The surface this antibody Fv covers on tubulin-specific chaperone A from Wallemia is almost entirely helical. It mixes exposed glutamates and glutamines with a hydrophobic patch of leucine and tyrosine, and with scattered basic side chains.

Target sequence: MDYDRQLKIREGVVRRLTKELAMYKEEVEQGEVALSKISDSEDNAEWRRGYQGKLIDESKKLVLDTQQRLSSAEKQLNELRKD

Starting Fv: VH: QVQLVQSGAEVKKPGSSVKVSCKASGGTFRLYLLSWVRQAPGQGLEWMGWIRPVSGLTNYAQKFQGRVIITADESSNTAYMELNSLKSEDTAVYYCAKYGGPNDSLYSFFYEEIEDIWGQGTMVTVSS VL: DIVLTQTPLSLPVSLGDQASISCRSSQSLLTYFGYIFLHWYLQKPGQSPKLLIYKVSERASGVPDRFSGSGSGTDFTLKISRVEAEDLGVYFCSQTLYPGSQTFGAGTKLELK

Backbone model:
């Protein structure tokens, strides 16, 4: 695989992971706000809070996973450019 | 262009199980918010559950909790809905649908133009 | 569960008529963002449902401007200013107040007199 094709691939991976990381971080923030807006007066409030917590937990896990993958992708891109 | 193509019609006996597939093309399958919705003959639409393929996170309608299993296979861009302990009342067309915005965030639905894409439907007939 | 009640269940019309369909929610569909997650679908015979209107009043891509939605809180209306033959079918309202959760109204059949 020639250098220019490898460079484009690795740059593409970094761009995609950067966008996904931003998305998952926003999901955590929006999930926390949604959780705070669930009224105690709702018939199913406990279930809704549990469900919303499950969504927040998923988004937090995706933030951590994507941070690791982005760090690795950035390292691989930098190694290619040093050559 | 996102497309959802479902497996073919099935005839089942009461007490058995059915597994309907939904293959996606276009878009980024792992980021989808994929739902299963059924429609009994002459009846309205009934939401069954939802999956986010990137994590495998699911949520099921209470009516189907314990009988439905929704899964996704990222390698084949295919989601599955399995319904167990079939009864004649489960006779319906089963749809998969991607709903939400083009970014496929859990919350993009709140901000962006919504585009829903539905599969063609799979007729499941439960009779002895 | 959020219950959506549609009226009427059957709406006979002549082509060119104005049509109006109501959807009432058992609870408010207003989000903390200020949006209301009430949507309208059309299902033509033998076809999958198709999105017409989302978030009360926003037309989906390719939907003609003779379709309009309105409402607030719990009471919502879909209007068709001049019914055409391609508009016949069953209309469903739907809500998506919480991510990964959805319910539908029972449907309103728009049919010729």
């Amino acid at each position: 695989m020639d250098y220019d094709r490898q460079l484009k691939i690795r740059e593409g991976v970094v761009r995609r992971l950067t966008k996904e990381l931003a998305m998952y971080k926003e999901e955590v923030e929006q999930g926390e706000v949604a959780l705070s807006k669930i009224s105690d007066s709702e018939d199913n409030a406990e279930w809704r809070r549990g469900y919303q917590g499950k969504l927040i937990d998923e988004s937090k896990k995706l933030v951590l996973d994507t941070q690791q993958r982005l760090s690795s992708a950035e390292k691989q891109l930098n190694e290619l450019r040093k050559d | 262009q996102v497309q959802l193509v479902q497996s073919g019609a099935e005839v089942k006996k009461p007490g058995s199980s059915v597994k309907v597939s939904c293959k996606a093309s276009g878009g980024t399958f792992r980021l989808y918010l994929l739902s299963w919705v059924r429609q009994a003959p002459g009846q309205g639409l009934e939401w069954m559950g939802w999956i986010r393929p990137v994590s495998g996170l699911t949520n099921y309608a209470q009516k189907f909790q314990g009988r439905v299993i929704i899964t996704a296979d990222e390698s084949s861009n295919t989601a599955y809905m399995e319904l167990n302990s079939l009864k004649s009342e489960d006779t319906a067309v089963y749809y998969c649908a991607k709903y939400g915005g083009p970014n496929d965030s859990l919350y993009s639905f709140f901000y962006e133009e919504i585009e829903d894409i539905w599969g063609q439907g799979t007729m499941v007939t439960v009779s002895s | 569960d959020i219950v959506l009640t549609q009226t009427p269940l059957s709406l006979p019309v002549s082509l060119g008529d104005q049509a109006s369909i109501s959807c009432r929610s058992s609870q408010s569909l207003l989000t903390y963002f200020g949006y209301i997650f009430l949507h309208w679908y059309l299902q033509k015979p033998g076809q999958s449902p198709k999105l017409l209107i989302y978030k009360v009043s926003e037309r989906a891509s390719g939907v003609p401007d003779r379709f309009s939605g309105s409402g607030s809180g719990t009471d919502f209306t879909l209007k068709i200013s001049r019914v055409e033959a391609e508009d016949l079918g069953v209309y469903f309202c739907s809500q998506t107040l919480y991510p990964g959760s959805q319910t539908f109204g029972a449907g309103t059949k728009l049919e010729l007199k």

Antibody residues are marked HC (heavy chain) or LC (light chain) and numbered sequentially along each chain, while unmarked residues belong to the target. All structures and rankings describe predicted interfaces, and no experiment supports them.

In the starting model, HC Arg52 forms salt bridges with Glu27 and Glu58, and HC Arg30 pairs with Glu20. HC Trp50, HC Leu106 and LC Pro99 gather around Leu55, while HC Tyr107 lies along the helix bearing Gln30. Each mutant is made from, and compared with, the best design so far, called the template.

The first mutant combines HC Leu57→Met with HC Tyr107→Leu and ranks far lower than the template. HC Leu57 normally rests against Lys54 and Glu58, while HC Tyr107 covers Glu27, Gln30 and Gly31 and hydrogen-bonds to Gln52. Leucine offers neither a flat ring nor a hydroxyl, a plausible cause, but the mutant cannot be placed reliably on the target and either change could be responsible.

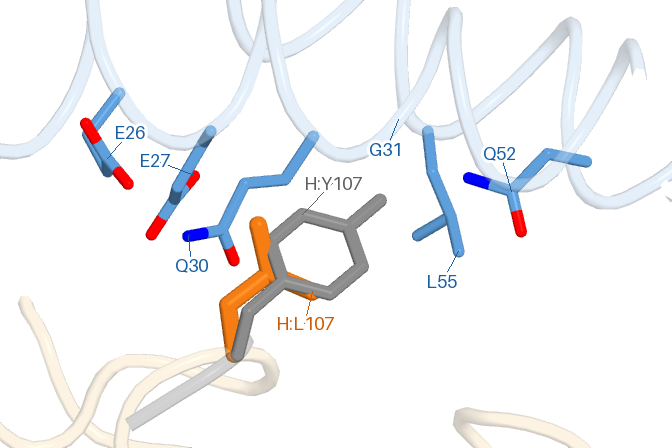
HC Tyr107→Leu near Glu27, Gln30, Gly31 and Gln52, with the old side chain gray, the new one orange and target residues blue. Throughout, dashed lines are the polar contacts of just the one model drawn; a bond that most other predictions lack is treated as absent in the text.

With HC Ser105→Ala and HC Tyr107→Asn, the Fv comes out far behind in the prediction. No dependable binding arrangement emerges. Alanine lacks the hydroxyl through which HC Ser105 bonds to Glu27, and asparagine, though polar, is probably too short to replace the tyrosine along the helix.

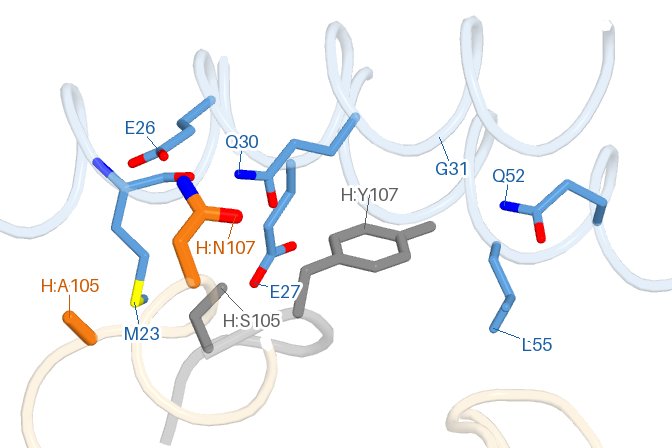
HC Ser105→Ala and HC Tyr107→Asn, overlaid on the template's pose near Met23, Glu27 and Gln52.

Pairing HC Arg52→Ser with LC Pro99→Val also gives a much lower rank, and the docking is uncertain. Serine cannot reproduce the salt bridges to Glu27 and Glu58. LC Pro99 touches Leu55 and bonds through its backbone to Tyr51, so losing its rigid ring may also unsettle a useful loop shape.

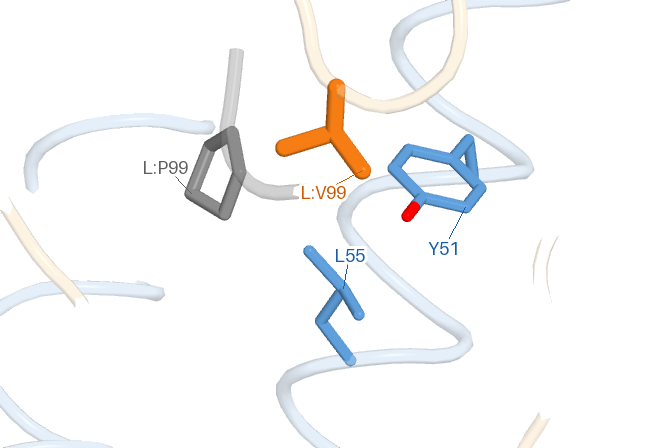
LC Pro99→Val, overlaid on the template's pose beside Tyr51 and Leu55.

The mutant carrying HC Leu31→Phe and HC Tyr111→Asn falls far behind in the prediction. In the template, HC Leu31 only grazes Glu20, Met23 and Tyr24, whereas HC Tyr111 packs against Gln30 and hydrogen-bonds to it. Crowding by the new ring or loss of the old one could matter, but there is no trustworthy complex from which to decide.

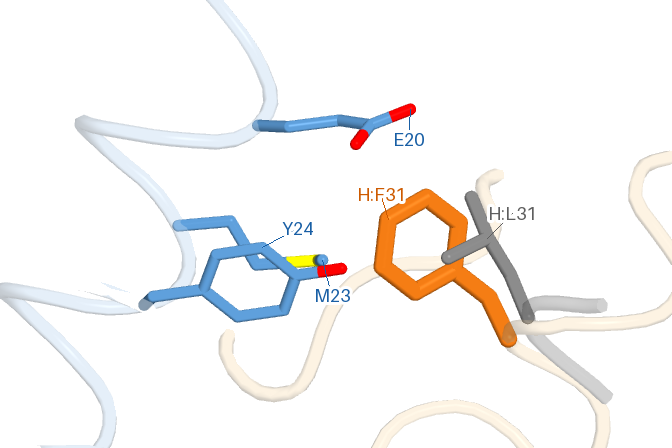
HC Leu31→Phe, superposed on the template's pose near Glu20, Met23 and Tyr24.

HC Tyr107→His together with LC Phe33→Ser ranks far lower, with no settled placement on the target. LC Phe33 merely brushes Gln30 in the template. Histidine retains an aromatic ring at HC position 107, but may not reach Gln52 as tyrosine does. The repeated setbacks suggest that this tyrosine matters, although each replacement comes with a second change.

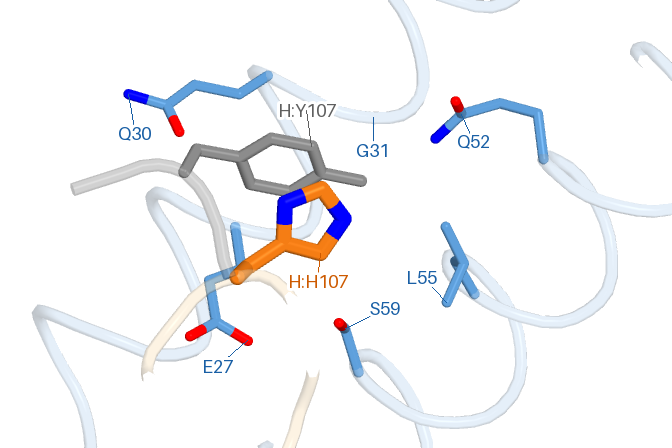
HC Tyr107→His near Glu27, Gln30, Gly31 and Gln52.

HC Arg52→Tyr and HC Ser105→Thr put the next mutant far behind in the prediction. Tyrosine removes the positive charge between Glu27 and Glu58, while threonine keeps a hydroxyl but adds bulk near Met23. The charge is the more obvious loss, though this remains an inference because the mutant's position is unresolved.

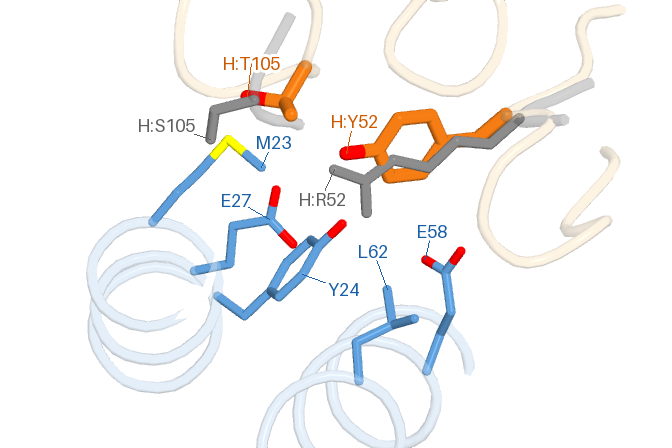
HC Arg52→Tyr and HC Ser105→Thr, overlaid on the template's pose near Met23, Glu27 and Glu58.

A mutant with HC Leu33→Val and HC Phe110→Leu ranks higher and becomes the template. Neither position keeps a steady contact with the target, before or after. Elsewhere, the salt bridge from HC Arg52 to Glu58 disappears, as do the hydrogen bonds from HC Tyr111 and LC Tyr32 to Gln30. The contacts therefore do not explain the gain; smaller side chains may let the loops settle differently.

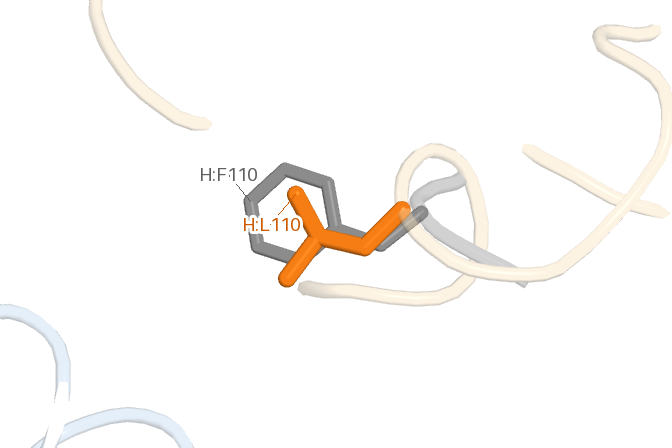
HC Phe110→Leu, with no target residue close enough to be drawn.

On this template, HC Val54→Ser with LC Pro99→Val comes out far behind in the prediction and yields no convincing complex. HC Val54 ordinarily meets Leu62, a hydrophobic partner poorly suited to serine. The proline beside Tyr51 and Leu55 is again replaced, which adds to the suspicion that it matters without isolating its effect.

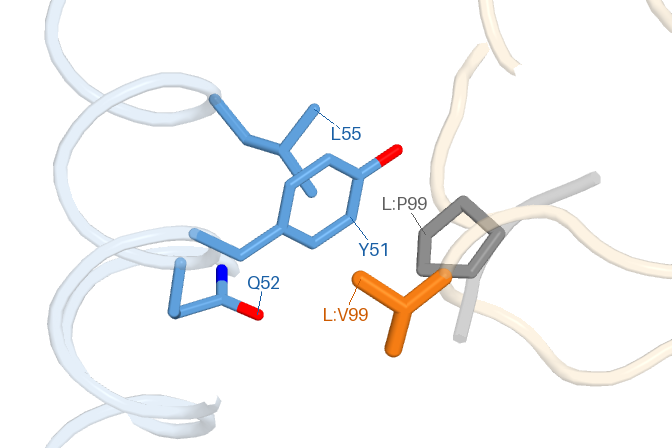
LC Pro99→Val near Tyr51, Gln52 and Leu55.

Combining HC Leu57→Phe and LC Phe37→Leu brings the Fv out ahead in the prediction, and both changes are carried forward. HC Phe57 preserves the leucine's contacts with Lys54 and Glu58 and also reaches Leu55. A broader ring plausibly covers the hydrophobic patch more fully. LC position 37 has no lasting target contact in either form, but an indirect contribution remains possible.

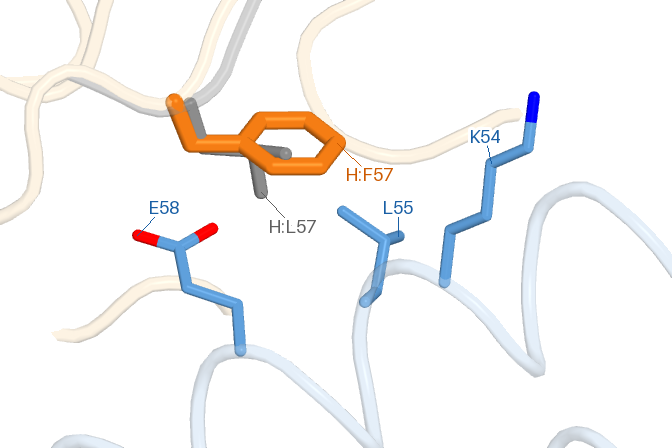
HC Leu57→Phe beside Lys54, Leu55 and Glu58.

HC Pro102→Lys with LC Ser101→Asn ranks higher and supplies the new template. Where LC Ser101 scarcely reaches Tyr51, the longer asparagine forms a hydrogen bond with it. That bond is an attractive explanation, although HC position 102, which holds no steady target contact as proline or lysine, could act through loop flexibility or overall charge.

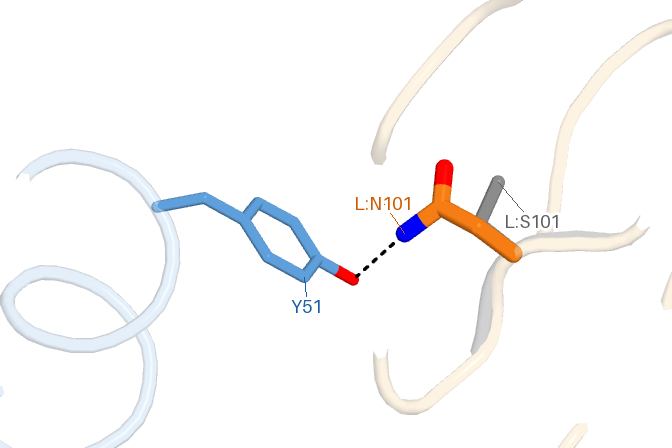
LC Ser101→Asn beside Tyr51.

The mutant bearing HC Trp50→Val and HC Asn103→Tyr ranks lower. Valine gives up the tryptophan's hydrogen bond to Tyr51 and its packing against Leu55. HC Tyr103 lies against Lys19 and Met23, where asparagine only skims Met23, and LC Phe33 gains contact with Val33. However, HC Leu31 shifts from Met23 and Tyr24 to Glu20, and HC Ser105 leaves Met23. The new contacts apparently do not repay the losses.

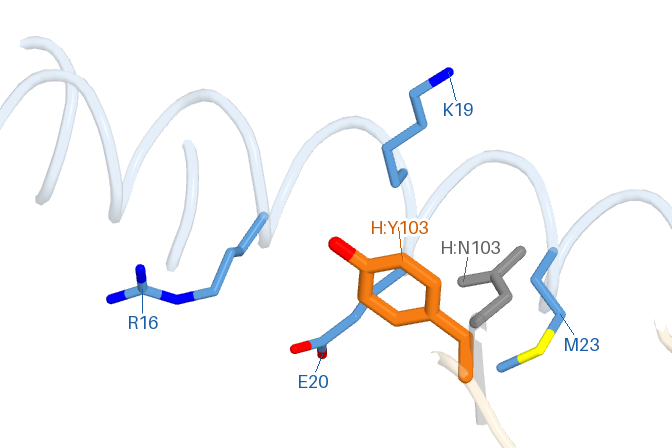
HC Asn103→Tyr near Arg16, Lys19, Glu20 and Met23, with the template laid onto the mutant's pose.

With HC Leu31→Gly and HC Leu106→Pro, the design comes out behind in the prediction. Glycine has no side chain to set against Met23 and Tyr24. Proline touches Leu55 but loses the leucine's packing and backbone hydrogen bond with Glu27, consistent with its lack of an amide hydrogen. HC Ser105 also parts from Met23, and added packing between HC Tyr111 and Gln30 seems insufficient compensation.

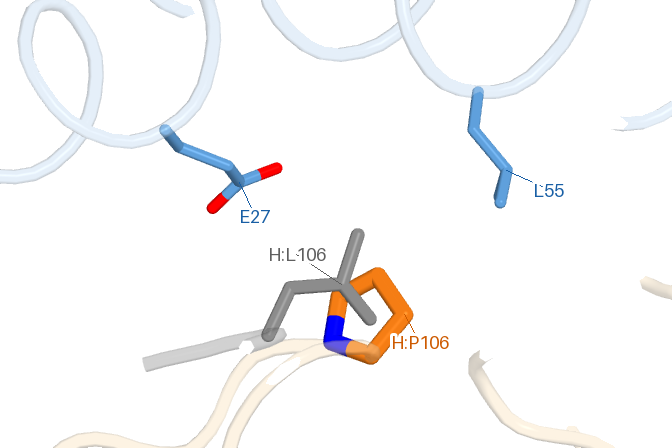
HC Leu106→Pro near Glu27 and Leu55.

HC Ser55→Arg plus LC Asn101→Leu ranks about level with the template, which is retained. Arginine replaces a hydrogen bond to Glu58 with a salt bridge, but also approaches the like charge of Lys61. LC Leu101 trades the hydrogen bond to Tyr51 for packing against Trp47 and Tyr51. Nearby, LC Tyr98 gains a bond to Arg48 and HC Phe57 loses touch with Tyr51, so gains and losses may cancel.

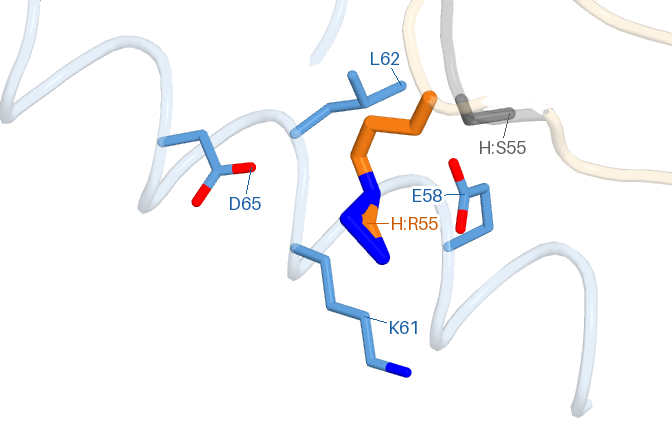
HC Ser55→Arg near Glu58, Lys61, Leu62 and Asp65.

When HC Ser55→Arg is paired instead with HC Tyr111→Phe, the prediction is again essentially unchanged, and the template stands. Arginine meets the same mixture of attraction to Glu58 and repulsion from Lys61. HC Leu106 gains contact with Leu55 while HC Phe57 loses Tyr51. Either ring at HC position 111 only grazes Gln30, suggesting that the hydroxyl contributes little in this template.

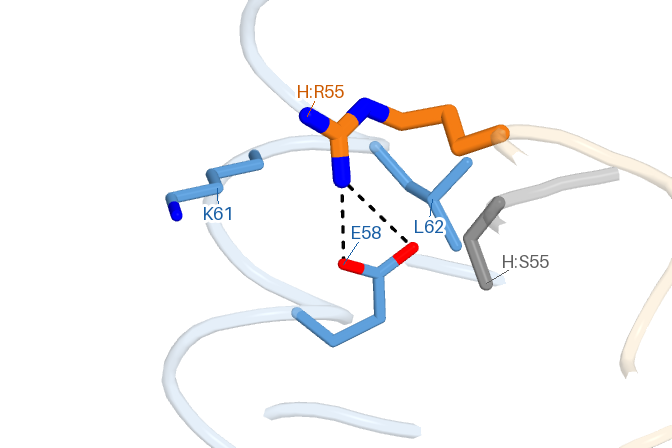
HC Ser55→Arg beside Glu58, Lys61 and Leu62.

The mutant with HC Ser105→Asp and LC Tyr98→Asn comes out roughly even and is not adopted. Aspartate keeps the contact with Met23 and adds one with Glu27, despite their shared negative charge. LC Asn98 still packs against Trp47, Arg48 and Tyr51, but bonds to Arg48 instead of Asn44, which finds a new partner in LC Gln27. This preserved coverage may explain the tolerance.

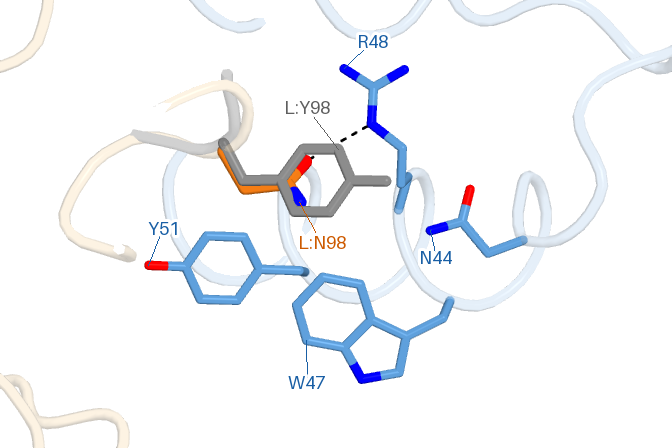
LC Tyr98→Asn among Asn44, Trp47, Arg48 and Tyr51.

The best design overall carries HC Leu33→Val, HC Leu57→Phe, HC Pro102→Lys, HC Phe110→Leu, LC Phe37→Leu and LC Ser101→Asn. It ranks far higher than the starting Fv, and its interface is predicted with confidence.

Final Fv: VH: QVQLVQSGAEVKKPGSSVKVSCKASGGTFRLYVLSWVRQAPGQGLEWMGWIRPVSGFTNYAQKFQGRVIITADESSNTAYMELNSLKSEDTAVYYCAKYGGKNDSLYSFLYEEIEDIWGQGTMVTVSS VL: DIVLTQTPLSLPVSLGDQASISCRSSQSLLTYFGYILLHWYLQKPGQSPKLLIYKVSERASGVPDRFSGSGSGTDFTLKISRVEAEDLGVYFCSQTLYPGNQTFGAGTKLELK

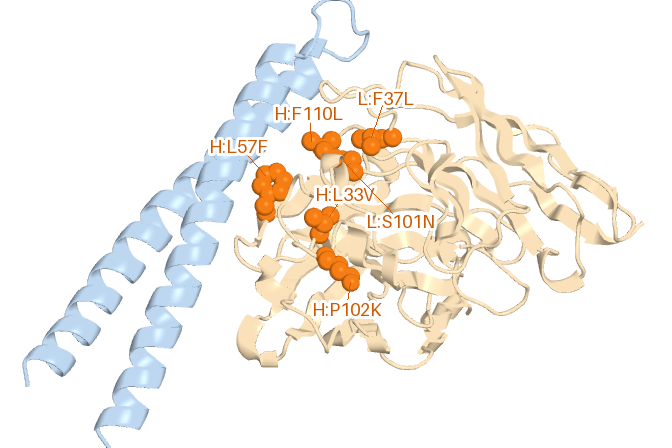
The whole final complex, with the target pale blue, the binder pale orange and side chains that differ from the start as orange spheres.

The predictions favor a binder that surrounds Tyr51 and Leu55 with rings and well-placed hydrogen bonds. HC Trp50, HC Phe57 and LC Pro99 provide the rings, and LC Asn101 adds a polar partner for Tyr51. Around Glu27, they favor the positive charge of HC Arg52, an available backbone amide at HC Leu106, and HC Tyr107 lying across the helix with its hydrogen bond to Gln52. Hydrophobic side chains at HC positions 31 and 54 extend the coverage to Met23, Tyr24 and Leu62.

Because the changes come in pairs, these individual preferences are inferences. HC positions 55, 105 and 111 and LC positions 98 and 101 accept some alternatives in the final template without a net gain, while positions lacking steady target contact are worth exploring. The changes to avoid, on these predictions, are those that shrink the aromatic anchors, remove the charge facing Glu27, strip away hydrophobic cover, or alter a hydrogen-bonding backbone by removing proline at LC position 99 or introducing it at HC position 106.